A tyrosine on the first helix of this bacterial HEPN domain-containing protein is the landmark of a largely helical site, with aliphatic side chains and charged groups nearby. The binder is a 126-residue nanobody, numbered sequentially along its chain. All structures and binding outcomes here are computed, and none comes from an assay.

Target: MNEQLQKYARDTLKVGLAKLPEGHQMIFKRMYSHNNLELPMNDVVDSIECEKLDWAMEQVQRSLGKLR

Starting design: EVQLVESGGGLVQPGGSLRLSCAASGRNIIILNAAWFRQAPGQEREFVAGIIIIIDNRLYADSVRGRFTNSRDNSKNTLYLQMNSLRAEDTAVYYCAAFIRTYSSSGSTYTSRYYWGQGTLVTVSS

The predicted pose of the binder on its target:
């Protein structure tokens, strides 16, 4: 994944996460923050390894599809 | 064997308009989000416009805001970029990228990843 696509993917995650309930946001943070729950969500997203971006995107897209 | 194919590029005068298409082909696919990028000679590929489909969230680069509009046709797995008030600096190869979920033939499993198109050339010149 090239750098411009990575930047777009991270920006898309940030937008999608902000639309989810706080509980879903906290679950995501627990998965990707390496137990540093004090980090702002945007920093957590920026720290996600490139190899995990597709899976993270799928999880957010799936959660958006299930909003209650 | 998912493919993205852009079309609609060409030569246009400054102030003119073009409509680009990005068609996704493949069996058992769903487009989850998509974006347009462009690359001028000697430049890095840059983001132009994007859409997160489930929430209808649209994003635009500052340089195209108000001139370009992205849209989609669900029935055809096709995304569009309407480009108005074109300028010489819009000259570039335009690429689409899409995050696509592909289901197995049974529908019981899936994978999701980004795909790139091959590009379509837009030339804005007198």
């Amino acid at each position: 994944m090239n750098e411009q696509l990575q930047k777009y993917a991270r920006d898309t995650l940030k937008v999608g996460l902000a639309k989810l309930p706080e509980g879903h946001q906290m679950i995501f943070k627990r998965m990707y923050s390496h137990n540093n729950l004090e980090l702002p969500m945007n920093d957590v997203v920026d720290s996600i390894e490139c190899e995990k971006l597709d899976w993270a995107m799928e999880q957010v897209q799936r959660s958006l599809g299930k909003l209650r | 064997e998912v493919q993205l194919v852009e079309s609609g590029g060409g030569l246009v005068q400054p102030g003119g308009s073009l409509r680009l298409s990005c068609a996704a082909s493949g069996r058992n696919i769903i487009i989850l989000n998509a974006a347009w990028f462009r690359q001028a000679p000697g430049q890095e590929r840059e983001f132009v416009a994007g859409i997160i489909i489930i929430i209808d969230n649209r994003l635009y680069a500052d340089s195209v805001r108000g001139r370009f509009t992205n849209s989609r046709d669900n029935s055809k797995n096709t995304l569009y970029l309407q480009m108005n008030s074109l300028r010489a600096e819009d000259t570039a190869v335009y690429y689409c990228a899409a995050f696509i979920r592909t289901y197995s033939s049974s529908g019981s499993t899936y994978t999701s990843r980004y795909y790139w198109g091959q590009g379509t050339l837009v030339t804005v010149s007198s």

At the outset, that tyrosine, the target's Y8, meets the nanobody's CDR1, CDR3 and framework. CDR2 lays isoleucines against target T12, V15, K19 and L64, while CDR3 gathers around target E58. Mutations are always in the binder, and each variant is compared with the working design, the best so far.

## Variant 1: G50E

Basically, G50E pushes predicted binding sharply downward. This CDR2 glycine makes no lasting target contact, yet with glutamate the complex cannot be modelled reliably. There may be no room for a charged side chain so near the target's Y8 and T12.

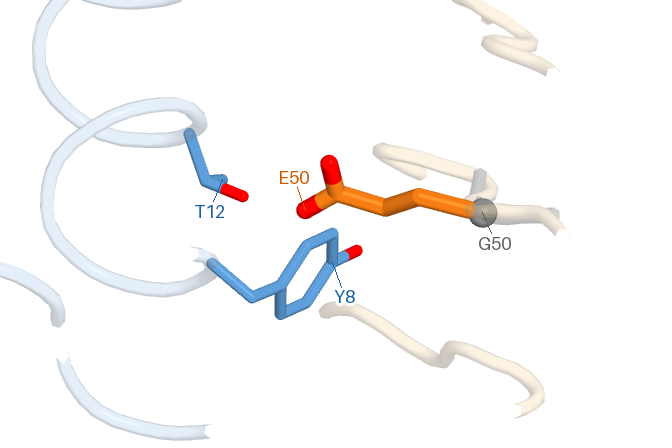
G50E laid onto the earlier design's pose near target Y8 and T12, with the old side chain gray, the new one orange and target residues blue. These views use one predicted model apiece and draw its polar contacts as dashes; the discussion ignores those that don't recur across predictions.

## Variant 2: Y114G

Y114G comes back with much lower predicted affinity. The CDR3 tyrosine rests against target M1, L5, Y8 and A9, and glycine leaves no dependable binding mode. Removing the ring presumably uncovers this mostly hydrophobic patch.

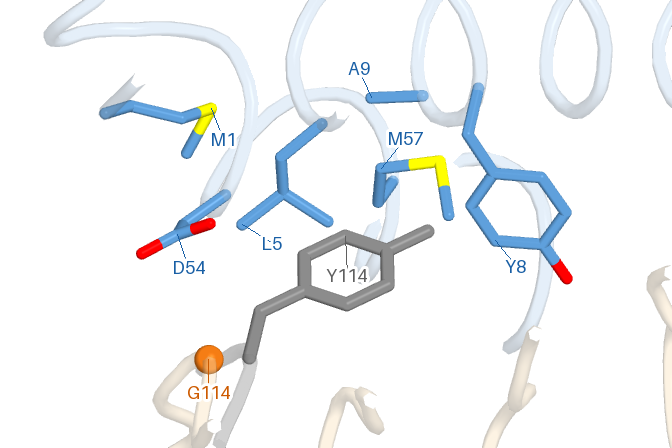
Y114G with target M1, L5, Y8 and A9.

## Variant 3: I52Q

Provided I52Q is present, the binder's modelled hold tightens, and this becomes the working design. In CDR2, isoleucine touches target T12 and V15, whereas glutamine keeps only T12. Binder I51 gains a backbone hydrogen bond to Y8 and I54 reaches Q61, while F37 loses Y8 and Y114 loses Y8 and A9. The benefit may come from this reseating, with an amide suiting the threonine's polar surroundings.

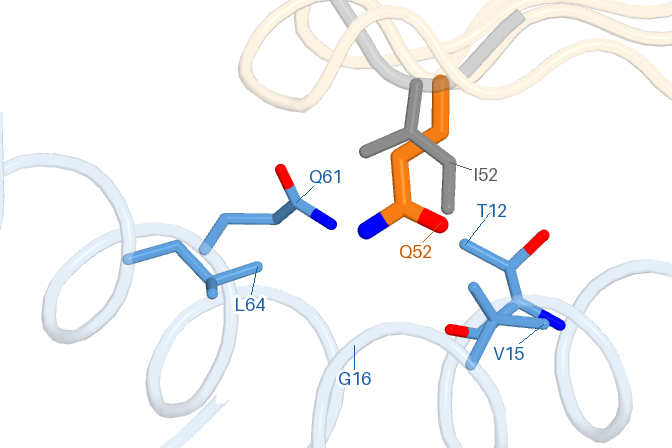
I52Q with target T12, V15 and Q61.

## Variant 4: Y110D

Modelled next is Y110D, which appears to impair binding severely. This CDR3 tyrosine lies against target E58 and R62 and hydrogen-bonds to both. With aspartate, no credible complex emerges. It is probably too short to do the same job, and it brings negative charge toward E58.

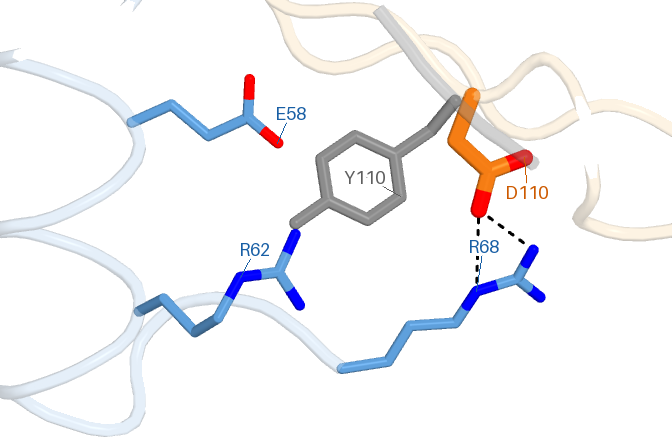
Y110D with target E58, R62 and R68.

## Variant 5: A35R

Should the binder carry A35R, its expected affinity falls steeply. The CDR1 alanine sits against the target's Y8, and arginine leaves the binder's placement uncertain. A space that suits a methyl group probably cannot take a long, charged chain.

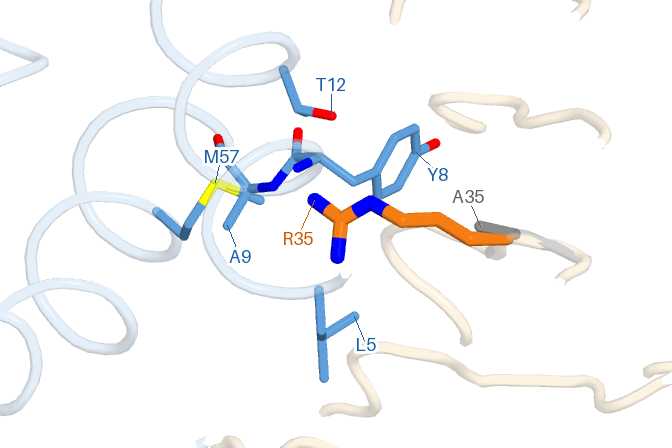
A35R laid onto the earlier design's pose, with target L5, Y8 and T12.

## Variant 6: N33W

For N33W, the predicted effect on binding is strongly unfavorable. The asparagine, also in CDR1, only grazes target Y8, T12 and M57, and tryptophan yields no trustworthy complex. Light contact need not mean spare room, and the indole likely crowds the interface.

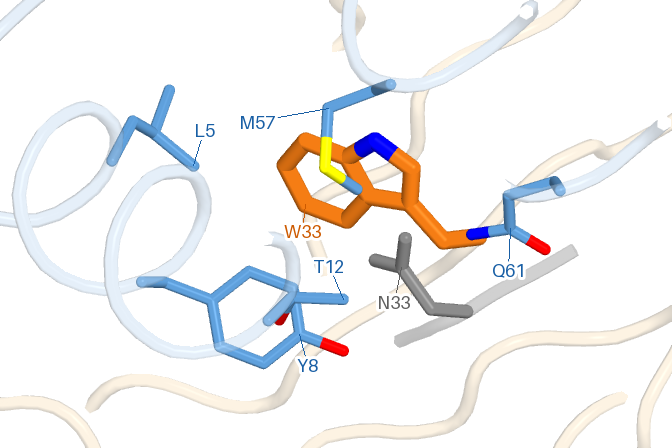
N33W with target Y8, T12 and M57.

## Variant 7: I54A

I54A moves predicted binding upward and joins the working design. The CDR2 isoleucine contacts target Q61, L64 and G65. Alanine retains L64 and adds a backbone hydrogen bond to R68, while binder Y114 regains A9. A smaller side chain may let the loop settle more comfortably against the target's C-terminal end.

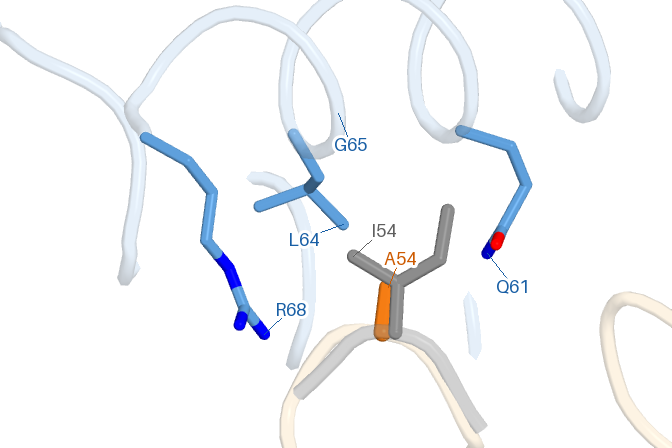
I54A with target Q61, L64, G65 and R68.

## Variant 8: S104G

S104G registers a drop in computed affinity. Neither residue at this CDR3 position engages the target steadily, and the only change is a new contact between binder N57 and target V15. The contacts do not explain the loss, though glycine could make the loop more mobile.

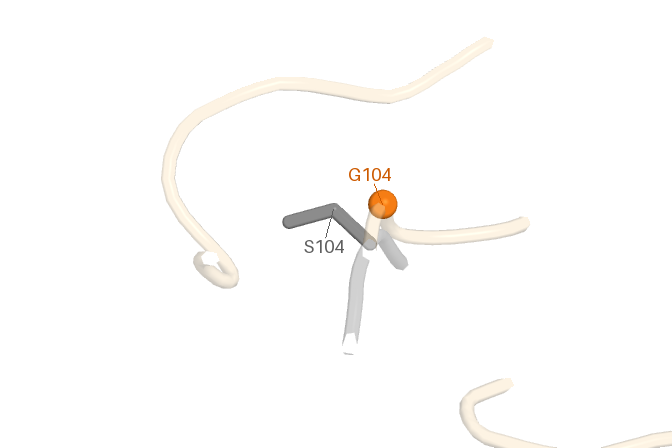
S104G, with no target residue close enough to draw.

## Variant 9: N57R

With N57R in place, the predicted grip tightens, and the mutation is carried forward. The CDR2 asparagine merely brushes target V15. Arginine lies against that valine and forms a salt bridge with D11, so both its aliphatic stem and its charged tip find partners, a plausible source of the gain.

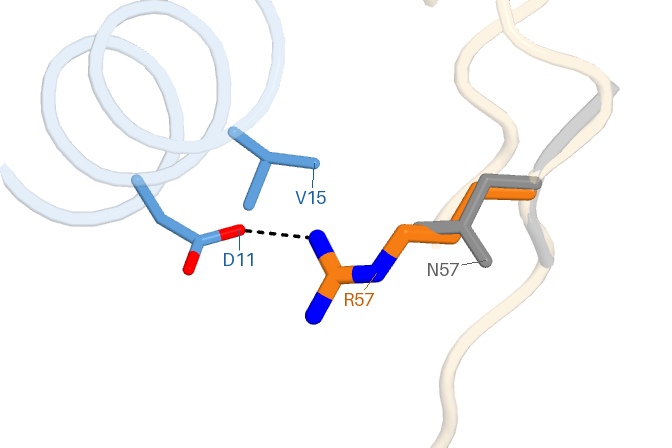
N57R with target D11 and V15.

## Variant 10: Y114F

The model with Y114F suggests impaired binding, so tyrosine stays. Phenylalanine keeps the tyrosine's current contacts with target L5, A9 and M57 and adds M1. Binder N33 gains contact and a hydrogen bond with Y8, while A97 loses L5. These changes do not readily explain the decline. The hydroxyl seems to matter, although it shows no hydrogen bond to the target.

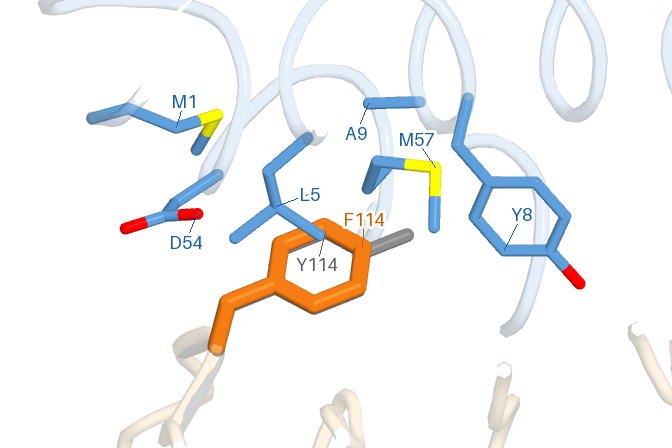
Y114F with target M1, L5, A9 and M57.

## Variant 11: S105P

If the binder carries S105P, its expected affinity holds about steady, and the working design is unchanged. Neither serine nor proline makes persistent target contact, and this part of CDR3 apparently tolerates the stiffer backbone.

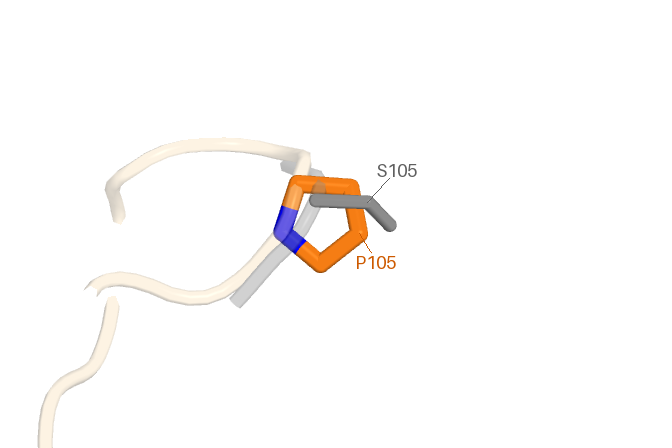
S105P, with no target residue near enough to show.

## Variant 12: Q52R

The computed effect of Q52R on binding is heavily unfavorable. In the current working design, the glutamine touches target T12 and hydrogen-bonds to both D11 and T12. Arginine produces no convincing complex. Despite the nearby acid, it may be too long, and it would put a second positive charge near binder R57.

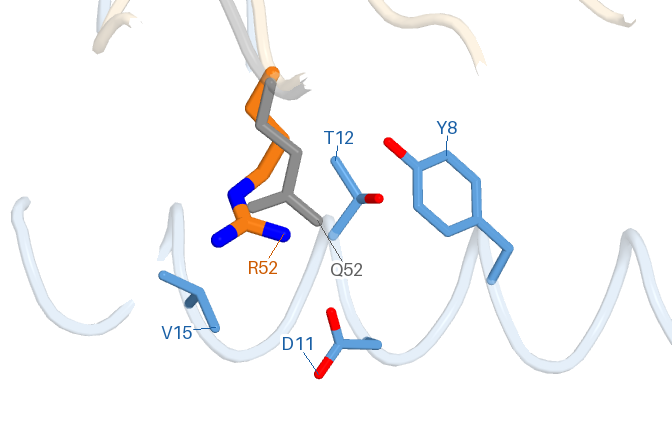
Q52R laid onto the earlier design's pose, with target Y8, D11, T12 and V15.

## Variant 13: Y114M

Y114M sends predicted binding far downward. The tyrosine's contacts with target L5, A9 and M57 give way to a complex that cannot be placed with confidence. Taken with glycine and phenylalanine, this suggests that hydrophobicity alone is insufficient: the ring supplies shape, and the hydroxyl adds something further.

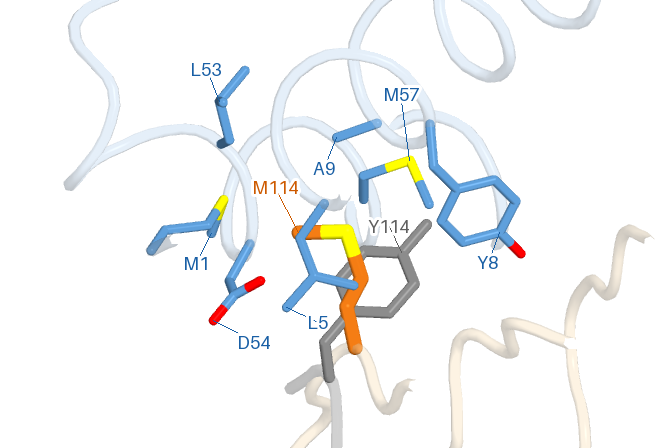
Y114M with target L5, A9 and M57.

## Variant 14: R101H

Given R101H, the modelled hold loosens, so arginine stays. This CDR3 residue trades its salt bridge with target E58 for a histidine contact with L67, and binder S112 loses its hydrogen bond to E58. Binder L32 picks up K66 and L67, and A54 picks up K66, but these apparently cannot repay the disruption around the glutamate.

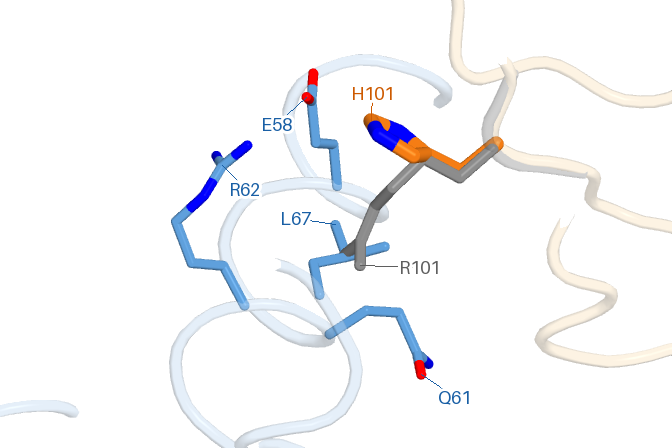
R101H with target E58, R62 and L67.

## Variant 15: Q52M

When Q52M is modelled, binding appears badly impaired. Methionine touches target T12 and V15, as isoleucine did, but cannot reproduce glutamine's hydrogen bonds to D11 and T12. Binder R57 also loses its salt bridge with D11, I55 loses V15, and A97 loses L5. The amide seems to organize its neighbors as well as making bonds of its own.

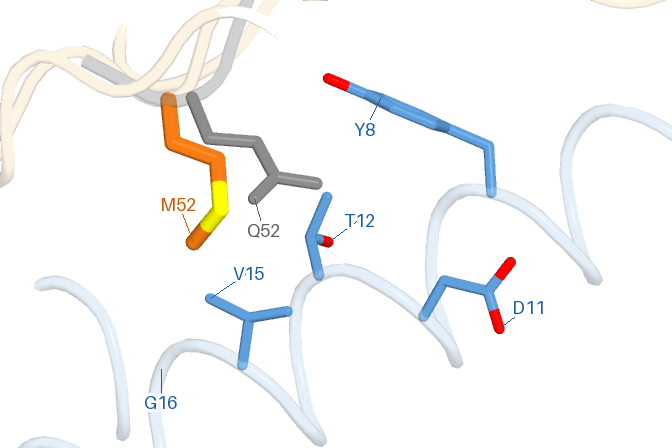
Q52M with target D11, T12 and V15.

## Variant 16: R57K

Should the binder carry R57K, its predicted affinity falls a long way. Lysine keeps the charge but loses the salt bridge to target D11 and only skims V15, while binder Q52 loses its hydrogen bond to T12. Since asparagine also falls short, the position likely depends on arginine's reach and broad guanidinium group.

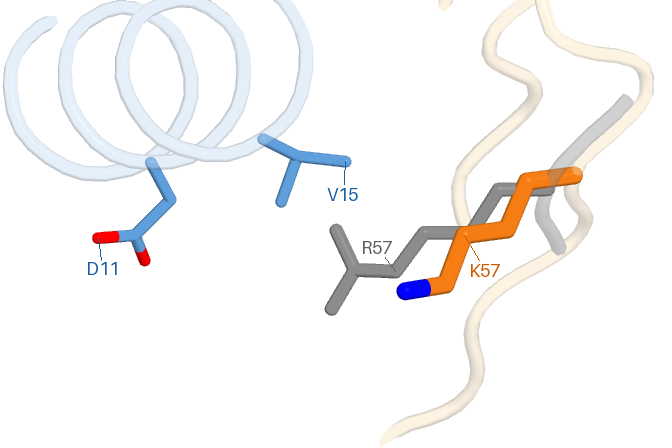
R57K with target D11 and V15.

## What the target wants

The best design overall carries I52Q, I54A and N57R, all in CDR2. It is predicted to bind far better than the starting nanobody, and its interface is modelled with confidence.

Final design: EVQLVESGGGLVQPGGSLRLSCAASGRNIIILNAAWFRQAPGQEREFVAGIQIAIDRRLYADSVRGRFTNSRDNSKNTLYLQMNSLRAEDTAVYYCAAFIRTYSSSGSTYTSRYYWGQGTLVTVSS

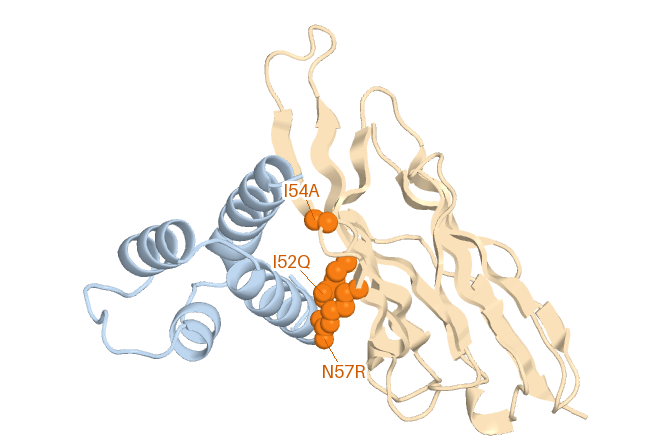
The whole final complex, with the target pale blue, the binder pale orange and the side chains that differ from the start as orange spheres.

Around the target's Y8, the predictions favor a close fit, with backbone hydrogen bonds from binder A34 and I51 and contacts from A35 and F47. The compact G50, A35 and N33 are preferred to the larger replacements tried. The hydrophobic patch of target L5, A9 and M57 is best served by tyrosine at binder position 114.

The target's acids call for particular partners. At D11 and T12, the predictions favor binder Q52 together with R57. At E58, they favor keeping R101 and Y110, supported by S112 and F99, with Y110 also reaching target R62. Beside target L64, alanine at binder position 54 does better than isoleucine.

The predictions argue against crowding Y8, stripping the rings from binder positions 110 or 114, placing a hydrophobic or long basic side chain at 52, and treating lysine or histidine as a stand-in for arginine. Even away from the interface they favor some care, since proline is tolerated at 105 but glycine at 104 carries a cost.